# A helical minibinder against an ATP-cone domain-containing protein from Clostridiaceae

Target sequence: MEMAKVIVIKDNQVIEAFNKMTLLGSIKEAFESTGRSYSKELLDMLTNETINKLNLIGTELYTEDIYHATTDALDENGYDEEALTYKEQHQKDR

Starting binder: DRRRIRRLIRQINEADDLVARARRRFLSGGLDEDEAERLLRRLEPHLRRFRDLIDSFSGDDPDELRRLRRAQRRLIRTYYSFSSAVRRAARRRQ

The two are predicted to dock like this:
Amino acid sequence: MEMAKVIVIKDNQVIEAFNKMTLLGSIKEAFESTGRSYSKELLDMLTNETINKLNLIGTELYTEDIYHATTDALDENGYDEEALTYKEQHQKDR
Amino acid sequence: DRRRIRRLIRQINEADDLVARARRRFLSGGLDEDEAERLLRRLEPHLRRFRDLIDSFSGDDPDELRRLRRAQRRLIRTYYSFSSAVRRAARRRQ
């Protein structure tokens, strides 16, 4: 699936095309907030795993899909603090 | 065809129930890591099949399509919640 053709939907409205670098930046932000050391290779790996999870959904992504996939990638790789911080930074359950 | 969408929703919901029960059994010790990993691997092609089928429905009943997409997202979240539990347990044993 070509990520360049993936769109993001909020409240049933298209708000943007999917951007891999925005996703990478959000993961990096979570690590900077917790203070855990990271490498470019780690960020790339987590970003790619997140994209692989999003590929199971399709090309029309809700913002919630992205935040869940990112949280899951962080959790699966043992970055529980970063997963919690990411969840607090982007979407909070109400 | 609405009947095909409703059948697919039922199949997705049944898969979600199976995955949720498998996760619960894993966390309680009633399903070992090898069994859980095999189940997760066998489920992945079904998730891809559901994705492809959902993408093939266009111009049909929009309300039923929204219900279908919602059911898909629920299954995917349950699947990755289970995957995360298995990977976390494997790391703790190392």
């Amino acid at each position: 699936m070509e990520m360049a053709k993936v769109i993001v939907i909020k409240d049933n409205q298209v708000i943007e095309a999917f951007n891999k670098m925005t996703l990478l930046g959000s993961i990096k932000e979570a690590f900077e907030s917790t203070g855990r050391s990271y490498s470019k290779e780690l960020l790339d790996m987590l970003t790619n795993e997140t994209i692989n999870k999003l590929n199971l959904i399709g090309t029309e992504l809700y913002t919630e899909d992205i935040y869940h996939a990112t949280t899951d990638a962080l959790d699966e790789n043992g970055y529980d603090e970063e997963a919690l911080t990411y969840k607090e930074q982007h979407q909070k359950d109400r | 065809d609405r009947r095909r969408i409703r059948r697919l929703i039922r199949q997705i919901n049944e898969a979600d129930d199976l995955v949720a029960r498998a996760r619960r059994r894993f966390l309680s010790g009633g399903l070992d890591e090898d069994e859980a990993e095999r189940l997760l691997r066998r489920l992945e092609p079904h998730l891809r099949r559901f994705r492809d089928l959902i993408d093939s429905f266009s111009g049909d009943d929009p309300d039923e399509l929204r219900r279908l997409r919602r059911a898909q997202r629920r299954l995917i979240r349950t699947y990755y919640s289970f995957s995360s539990a298995v990977r976390r347990a494997a790391r703790r044993r190392q």

The site on the target ran from a helix bearing Lys53, Leu56 and Ile57, through a short loop and a strand (Glu60 to Tyr62), to an acidic helical surface including Asp65, Asp72, Asp75, Glu76 and Asp80. The binder faced it with helices 2 and 3. All structures and binding outcomes here were predicted by computation, not measured.

Each step made changes to the reference, meaning the best binder so far, and was compared with it. Changes came in groups, so their individual effects could only be inferred.

## Helix 3 and the target's Leu56 and Ile57

The first step, p.Gln72Lys/p.Tyr80Lys/p.Ser83Trp, lowered predicted affinity sharply and was discarded. Binder Gln72 had hydrogen-bonded to the backbone of target Leu56 and Ile57, Tyr80 had rested against target Lys53 and Leu56, and Ser83 had grazed target Glu76. The variant had no reliable placement, but exchanging a ring for a positive charge beside target Lys53 was a plausible liability.

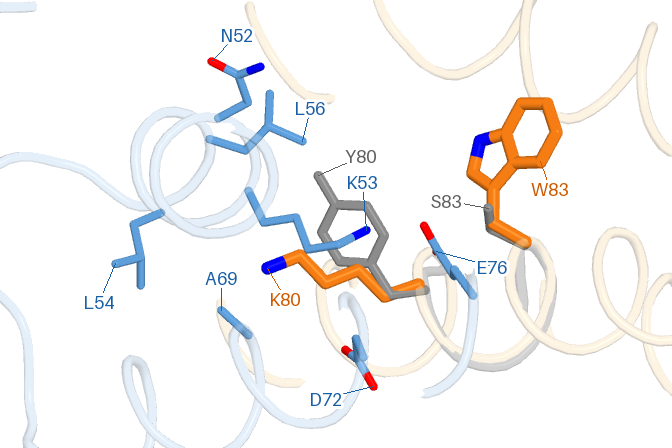
p.Tyr80Lys/p.Ser83Trp overlaid on the earlier pose near target Lys53, Leu56 and Glu76, with old side chains gray, new ones orange and target residues blue. Only one of the repeated predictions is pictured each time, with dashes for its possible hydrogen bonds; the discussion ignores those that don't recur across predictions.

With p.Arg77Asn/p.Tyr80Ile/p.Arg87Lys, the modelled interaction got weaker, and the starting binder stayed the reference. Asn77 gave up the arginine's packing on target His68, while Ile80 touched target Lys53 and Asp72 but missed Leu56. Lys87 kept a salt bridge to target Glu76, lost the links to Glu49 and Asn77, and sat near the like charge of Lys53. The shorter side chains seemed to cover too little of the site.

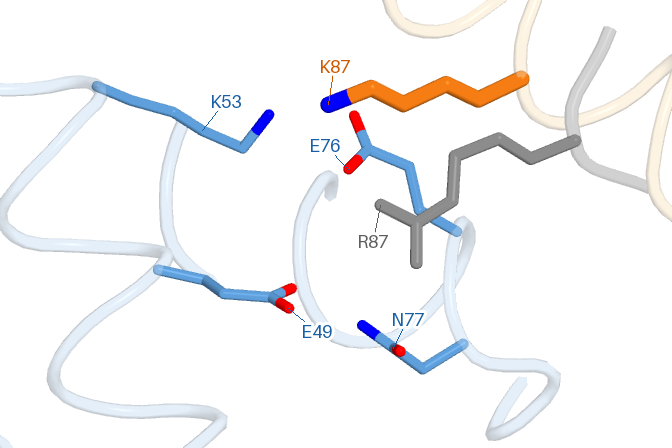
p.Arg87Lys among target Glu49, Lys53, Glu76 and Asn77.

Predicted affinity fell steeply for p.Gln72Met/p.Arg77Asn, which was dropped. No trustworthy complex emerged. Methionine lacked the amide that let binder Gln72 donate hydrogen bonds to the target backbone, and Asn77 was probably again too short for target His68.

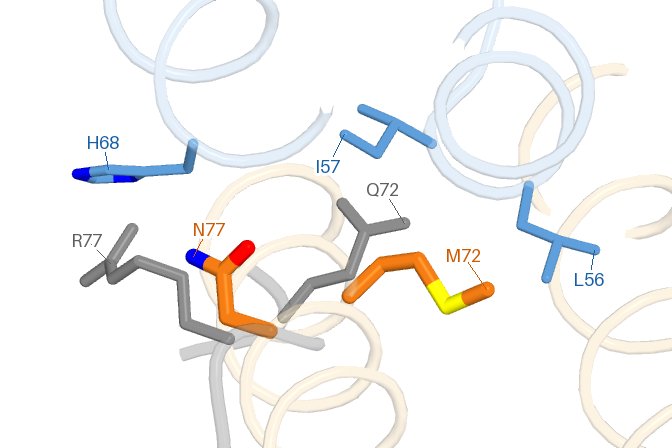
p.Gln72Met/p.Arg77Asn with target Leu56, Ile57 and His68.

The pair p.Arg51Val/p.Arg73Trp also made the modelled interaction much weaker and was not kept. From helix 2, binder Arg51 had lain across target Leu56 to Gly58 and bonded to the backbone of Asn55. From helix 3, Arg73 had packed on target Ile57, bonded to the Glu60 backbone and formed a salt bridge with Asp65. The new pose was uncertain, but neither replacement offered arginine's long stem and charged tip.

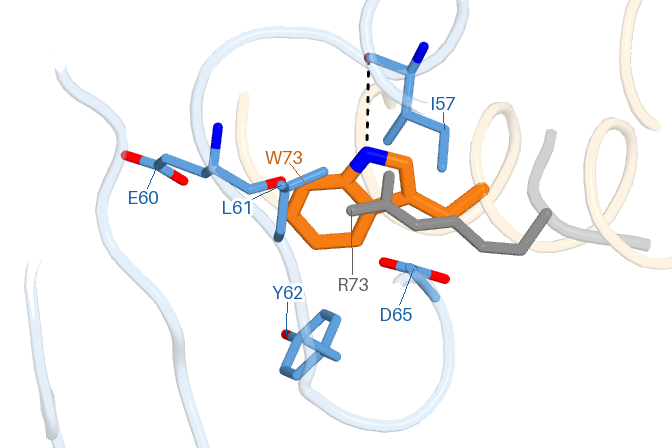
p.Arg73Trp beside target Ile57, Glu60, Tyr62 and Asp65.

## Target Glu76 and the backbone around Ile57

After p.Ser83Arg/p.Arg91Phe, predicted affinity was essentially unchanged, and so was the reference. Binder Arg83 gained a salt bridge to target Glu76 but approached the positive Lys53. Phe91 lost the arginine's hold on target Glu76 and Asn77, and binder Arg87 let go of target Glu49. Gains and losses may have cancelled.

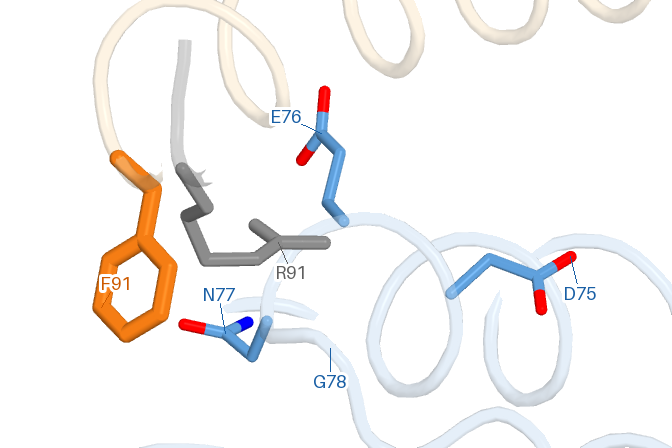
p.Arg91Phe near target Asp75 to Gly78.

Predicted affinity rose with p.Ser58Arg/p.Ser83Thr, which became the reference. Binder Thr83 hydrogen-bonded to target Glu76, which serine had only brushed; its extra methyl may have oriented the hydroxyl without adding charge near target Lys53. Binder position 58, in a loop, made no lasting contact before or after, so the contacts left its share unexplained.

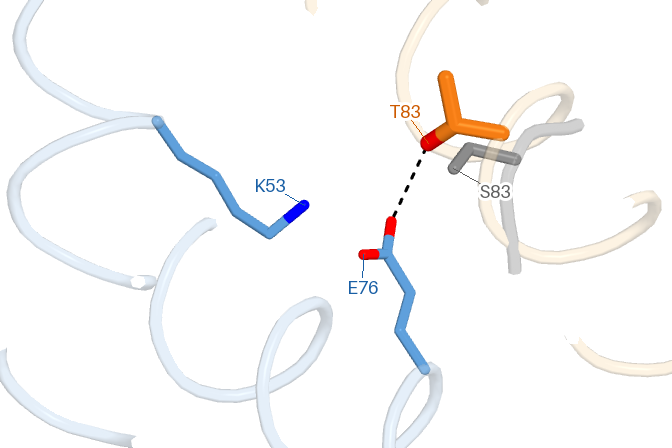
p.Ser83Thr with target Lys53 and Glu76.

Next, p.Glu44Gln/p.Gln72Arg caused a large drop in predicted affinity and was set aside. The variant could not be placed with confidence. Binder Glu44, in helix 2, had hardly met target Leu56, so suspicion fell on the loss of Gln72 and its bond to the target Ile57 backbone. Arginine could donate hydrogen bonds too, but perhaps not with the same geometry.

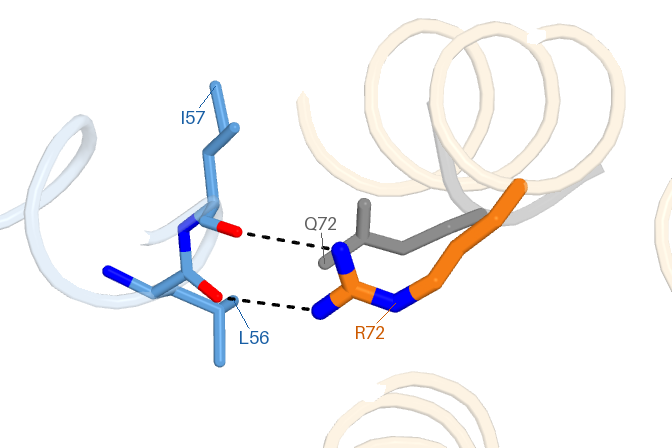
p.Gln72Arg next to target Leu56 and Ile57.

The modelled interaction got far weaker with p.Arg87Met/p.Arg88Asn/p.Arg91Met, and the reference stood. These arginines at the end of helix 3 had provided salt bridges to target Glu49, Glu76 and Asp80, plus hydrogen bonds around Glu76 and Asn77. None of the neutral replacements held a contact, and binder Thr83 lost its bond too. This acidic surface apparently needed positive partners.

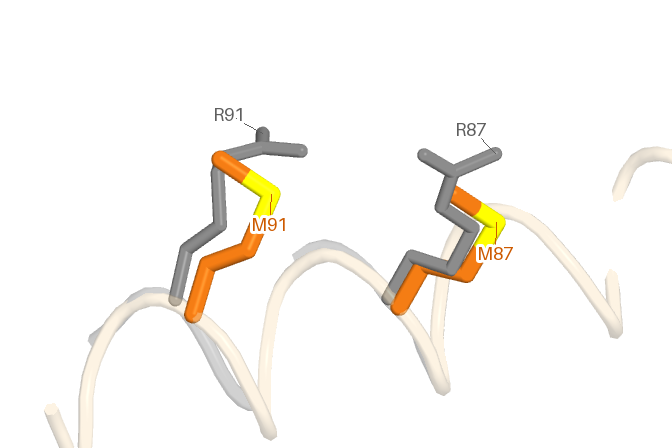
p.Arg87Met/p.Arg91Met, with the old binder overlaid on the new pose and no target residue close enough to draw.

For p.Arg51Ser/p.Arg91Leu, predicted affinity again fell a long way, and neither change was retained. Binder Ser51 bonded to the backbone of target Leu56 but lost the packing along Leu56 to Gly58, while Leu91 only skimmed target Glu76. Since Arg91 had been replaced earlier without a net cost, position 51 was the likelier cause.

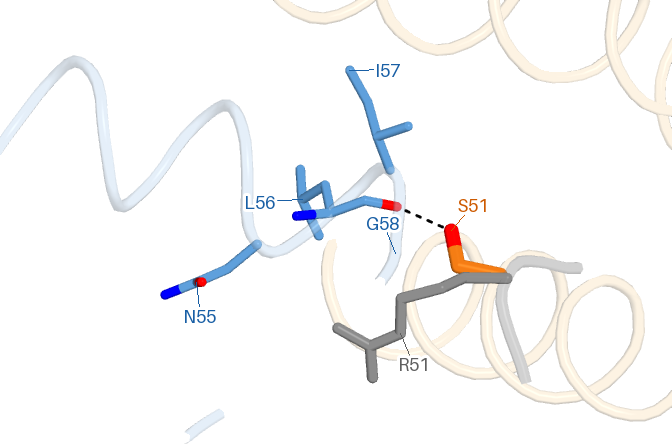
p.Arg51Ser facing target Asn55 to Gly58.

## The target's strand and Asp65

The step p.Glu44Gln/p.Gln72Asn/p.Arg73Lys weakened the modelled interaction and was not adopted. Binder Gln44 made no stable contact, and the shorter Asn72 lost the bond to target Ile57. Lys73 preserved the packing and the salt bridge to target Asp65, but not the bond to the Glu60 backbone. Binder Arg48 and Ile76 also lost some packing, and a new bond from Ser84 to target Glu76 did not compensate. Even conservative changes seemed to disturb the backbone bonds here.

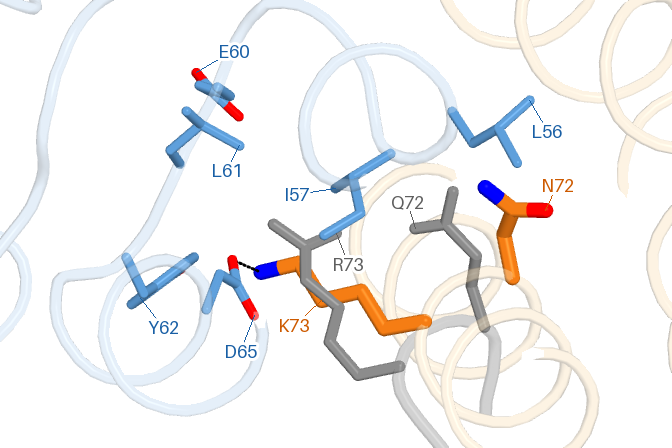
p.Gln72Asn/p.Arg73Lys with target Leu56, Ile57, Glu60, Tyr62 and Asp65.

A heavy loss of predicted affinity followed p.Arg51Glu/p.Arg73Leu, which was rejected. No dependable pose was found. Binder Glu51 could not donate a side-chain hydrogen bond to the backbone of target Asn55, and Leu73 had no charge to pair with target Asp65.

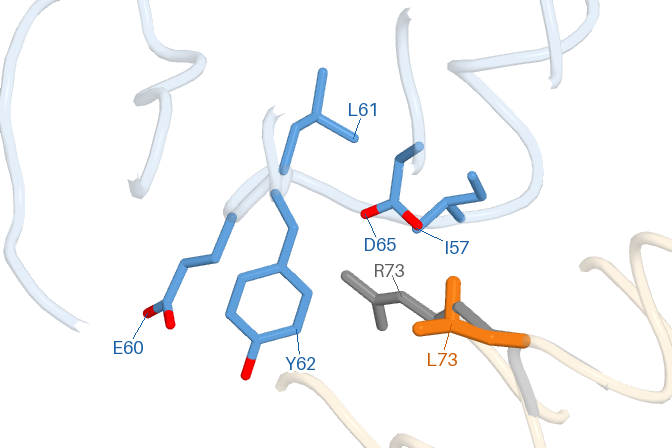
p.Arg73Leu overlaid on the earlier pose, near target Ile57, Glu60 and Asp65.

With p.Arg48Pro/p.Arg73Met, the modelled interaction became much weaker, leaving the reference in place. The docking was again unresolved. Proline may have distorted helix 2 where binder Arg48 had leaned on target Leu56, and Met73 imitated arginine's stem without its polar tip.

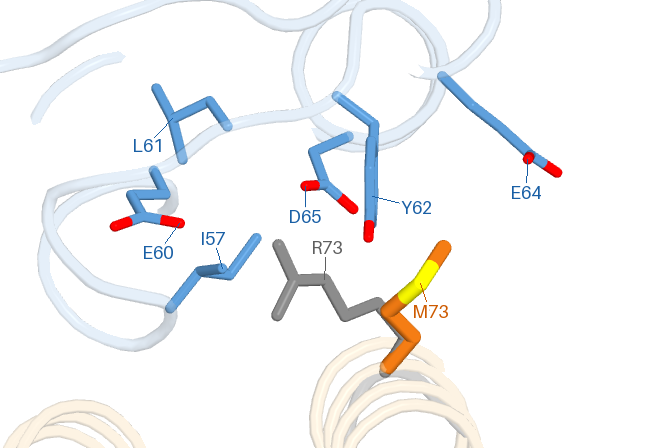
p.Arg73Met overlaid on the earlier pose, near target Ile57, Tyr62 and Asp65.

Predicted affinity plunged with p.Arg73Asp/p.Tyr79Trp, and both changes were abandoned. Without a credible pose, the explanation was tentative: binder Asp73 would face the like charge of target Asp65, and Trp79 added bulk where tyrosine had packed on target Leu56.

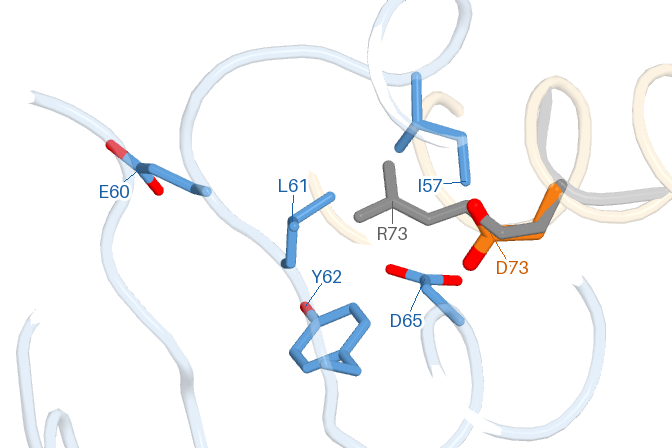
p.Arg73Asp overlaid on the earlier pose, near target Glu60, Tyr62 and Asp65.

## The target's surface from Lys53 to Asp80

The modelled interaction got stronger with p.Arg77Tyr/p.Tyr80Trp, the new reference. Binder Tyr77 kept the packing on target His68 and both touched and hydrogen-bonded to Asp65. Trp80 left target Leu56 and spread across Lys53, Leu54, Ile57, His68 and Ala69, suggesting that its larger ring better filled the space between the target's helices. Binder Ser84 and Arg88 picked up target Asp75, while Thr83 and Ser84 loosened from target Glu76.

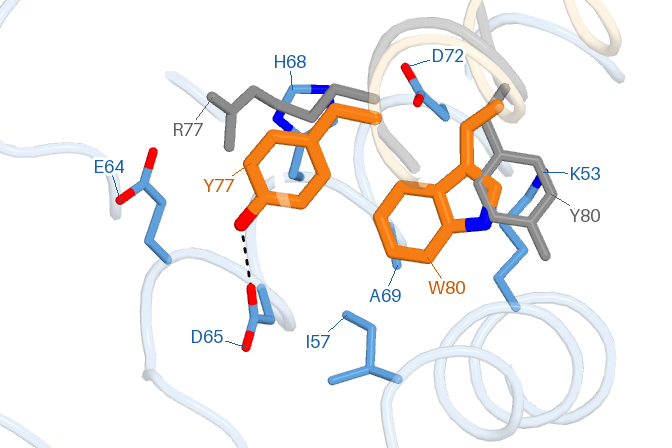
p.Arg77Tyr/p.Tyr80Trp among target Lys53, Ile57, Asp65, His68 and Ala69.

Then p.Tyr77Asn/p.Trp80Arg/p.Thr83His cut predicted affinity drastically and was discarded. Binder Asn77 had no consistent partner, and Arg80 traded broad packing for a salt bridge to target Asp72. His83 and Ser84 bonded to target Glu76, but these polar gains apparently could not replace the two rings.

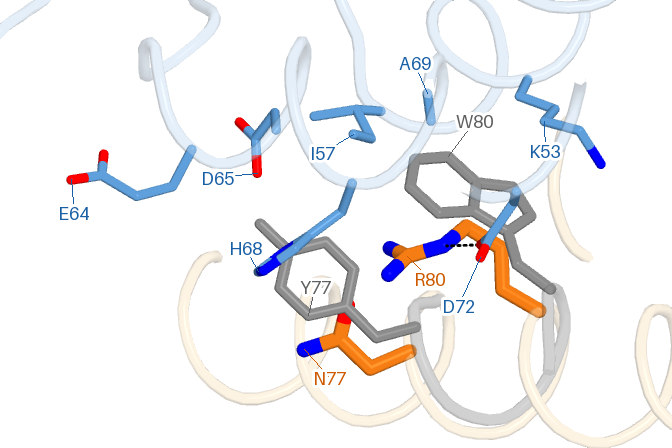
p.Tyr77Asn/p.Trp80Arg near target Asp65, His68 and Asp72.

Under p.Arg51Asn/p.Arg87Gln, the modelled interaction weakened greatly, so the reference held. Like serine before it, binder Asn51 bonded to the target Leu56 backbone without the arginine's packing, and Gln72 lost its bond to target Ile57. Gln87 still touched target Glu76 but could form no salt bridge. Both length and charge probably mattered.

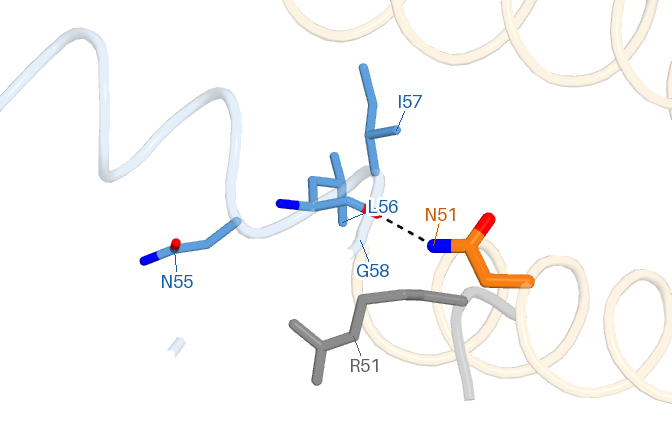
p.Arg51Asn beside target Asn55 to Gly58.

The combination p.Asp55Glu/p.Ser84Val/p.Arg88Lys raised predicted affinity and became the reference. In helix 2, the longer Glu55 reached the side chain and backbone of target Thr59, whereas aspartate had only grazed target Gly58. Binder Val84 swapped a hydrogen bond to target Asp75 for packing against Asp72, Asp75 and Glu76. Lys88 paired with target Asp80 as well as Asp75, although Arg87 lost target Glu49. Any of the changes could have contributed.

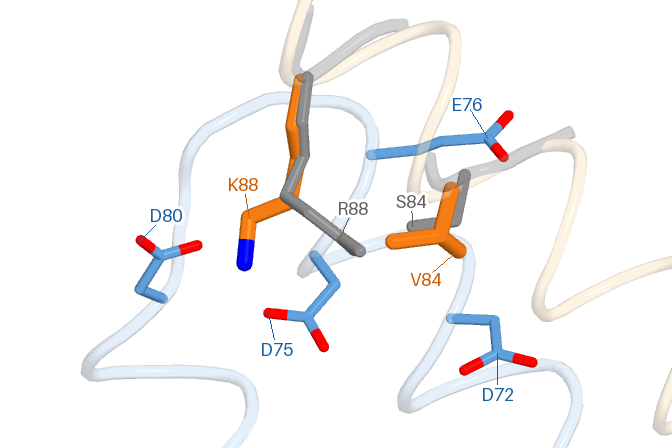
p.Ser84Val/p.Arg88Lys with target Asp72, Asp75, Glu76 and Asp80.

Predicted affinity fell with p.Gln72Tyr/p.Trp80Tyr, which was not carried forward. Binder Tyr72 bonded to the backbone of target Leu56 instead of Ile57. Tyr80 bonded to the target Lys53 backbone and returned to Leu56, but gave up Leu54, Ile57, His68 and Ala69, again suggesting a preference for the larger ring. Binder Arg73 also lost its bond to target Glu60, and Lys88 its bridge to target Asp75.

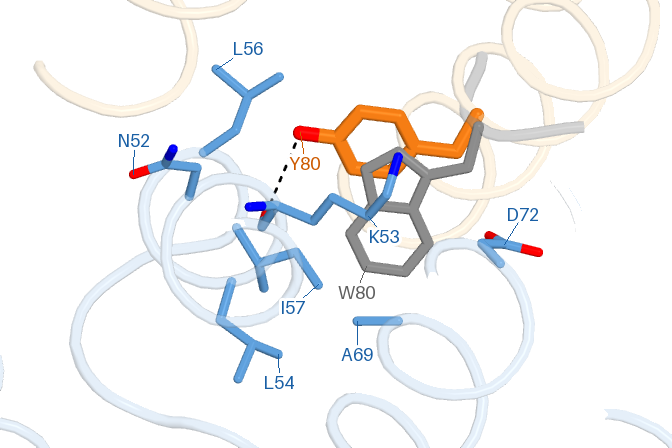
p.Trp80Tyr among target Lys53, Leu54, Leu56, Ile57 and Ala69.

## The complete interface

The best design carried p.Asp55Glu/p.Ser58Arg/p.Arg77Tyr/p.Tyr80Trp/p.Ser83Thr/p.Ser84Val/p.Arg88Lys. Its predicted affinity was far above the starting binder's, and its interface was confidently modelled. In that complex, binder Arg58 did reach target Thr59 and Glu60, and Thr83 again bonded to target Glu76.

Final binder: DRRRIRRLIRQINEADDLVARARRRFLSGGLDEDEAERLLRRLEPHLRRFRDLIESFRGDDPDELRRLRRAQRRLIYTYWSFTVAVRKAARRRQ

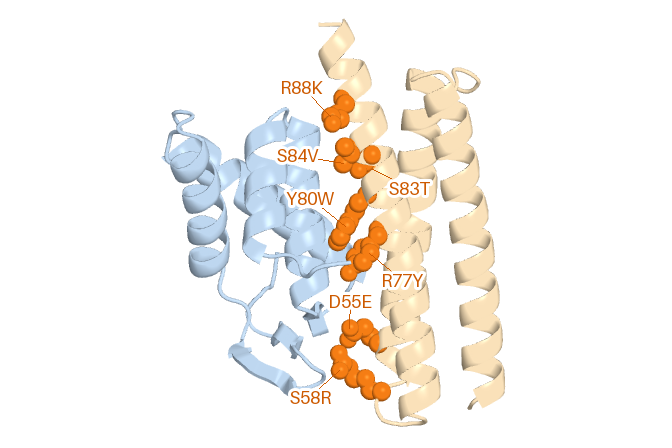
The final complex, with the target pale blue, the binder pale orange and side chains differing from the start as orange spheres.

The predictions favored a binder that covered target Leu56 and Ile57 and hydrogen-bonded to the nearby backbone. Binder Arg51, Gln72 and Arg73 did this, supported by packing from Leu47, Arg48, Ile76 and Tyr79, with Arg73 also pairing with target Asp65. Every step that replaced Arg51, Gln72 or Arg73 lowered predicted affinity, though always alongside other changes.

In the middle, the models preferred aromatic side chains: Trp80 between the target's helices and Tyr77 against target Asp65 and His68. Toward the acidic end, they favored compact Thr83 and Val84, followed by positive residues at 87 and 88, with the case for Arg91 less clear. At the opposite edge, binder Glu55 and Arg58 suited target Thr59 and Glu60.

The predictions argued against short side chains at binder positions 51 and 77, a neutral or acidic residue at 73, smaller or charged residues at 80, and stripping the positive charge from the end of helix 3.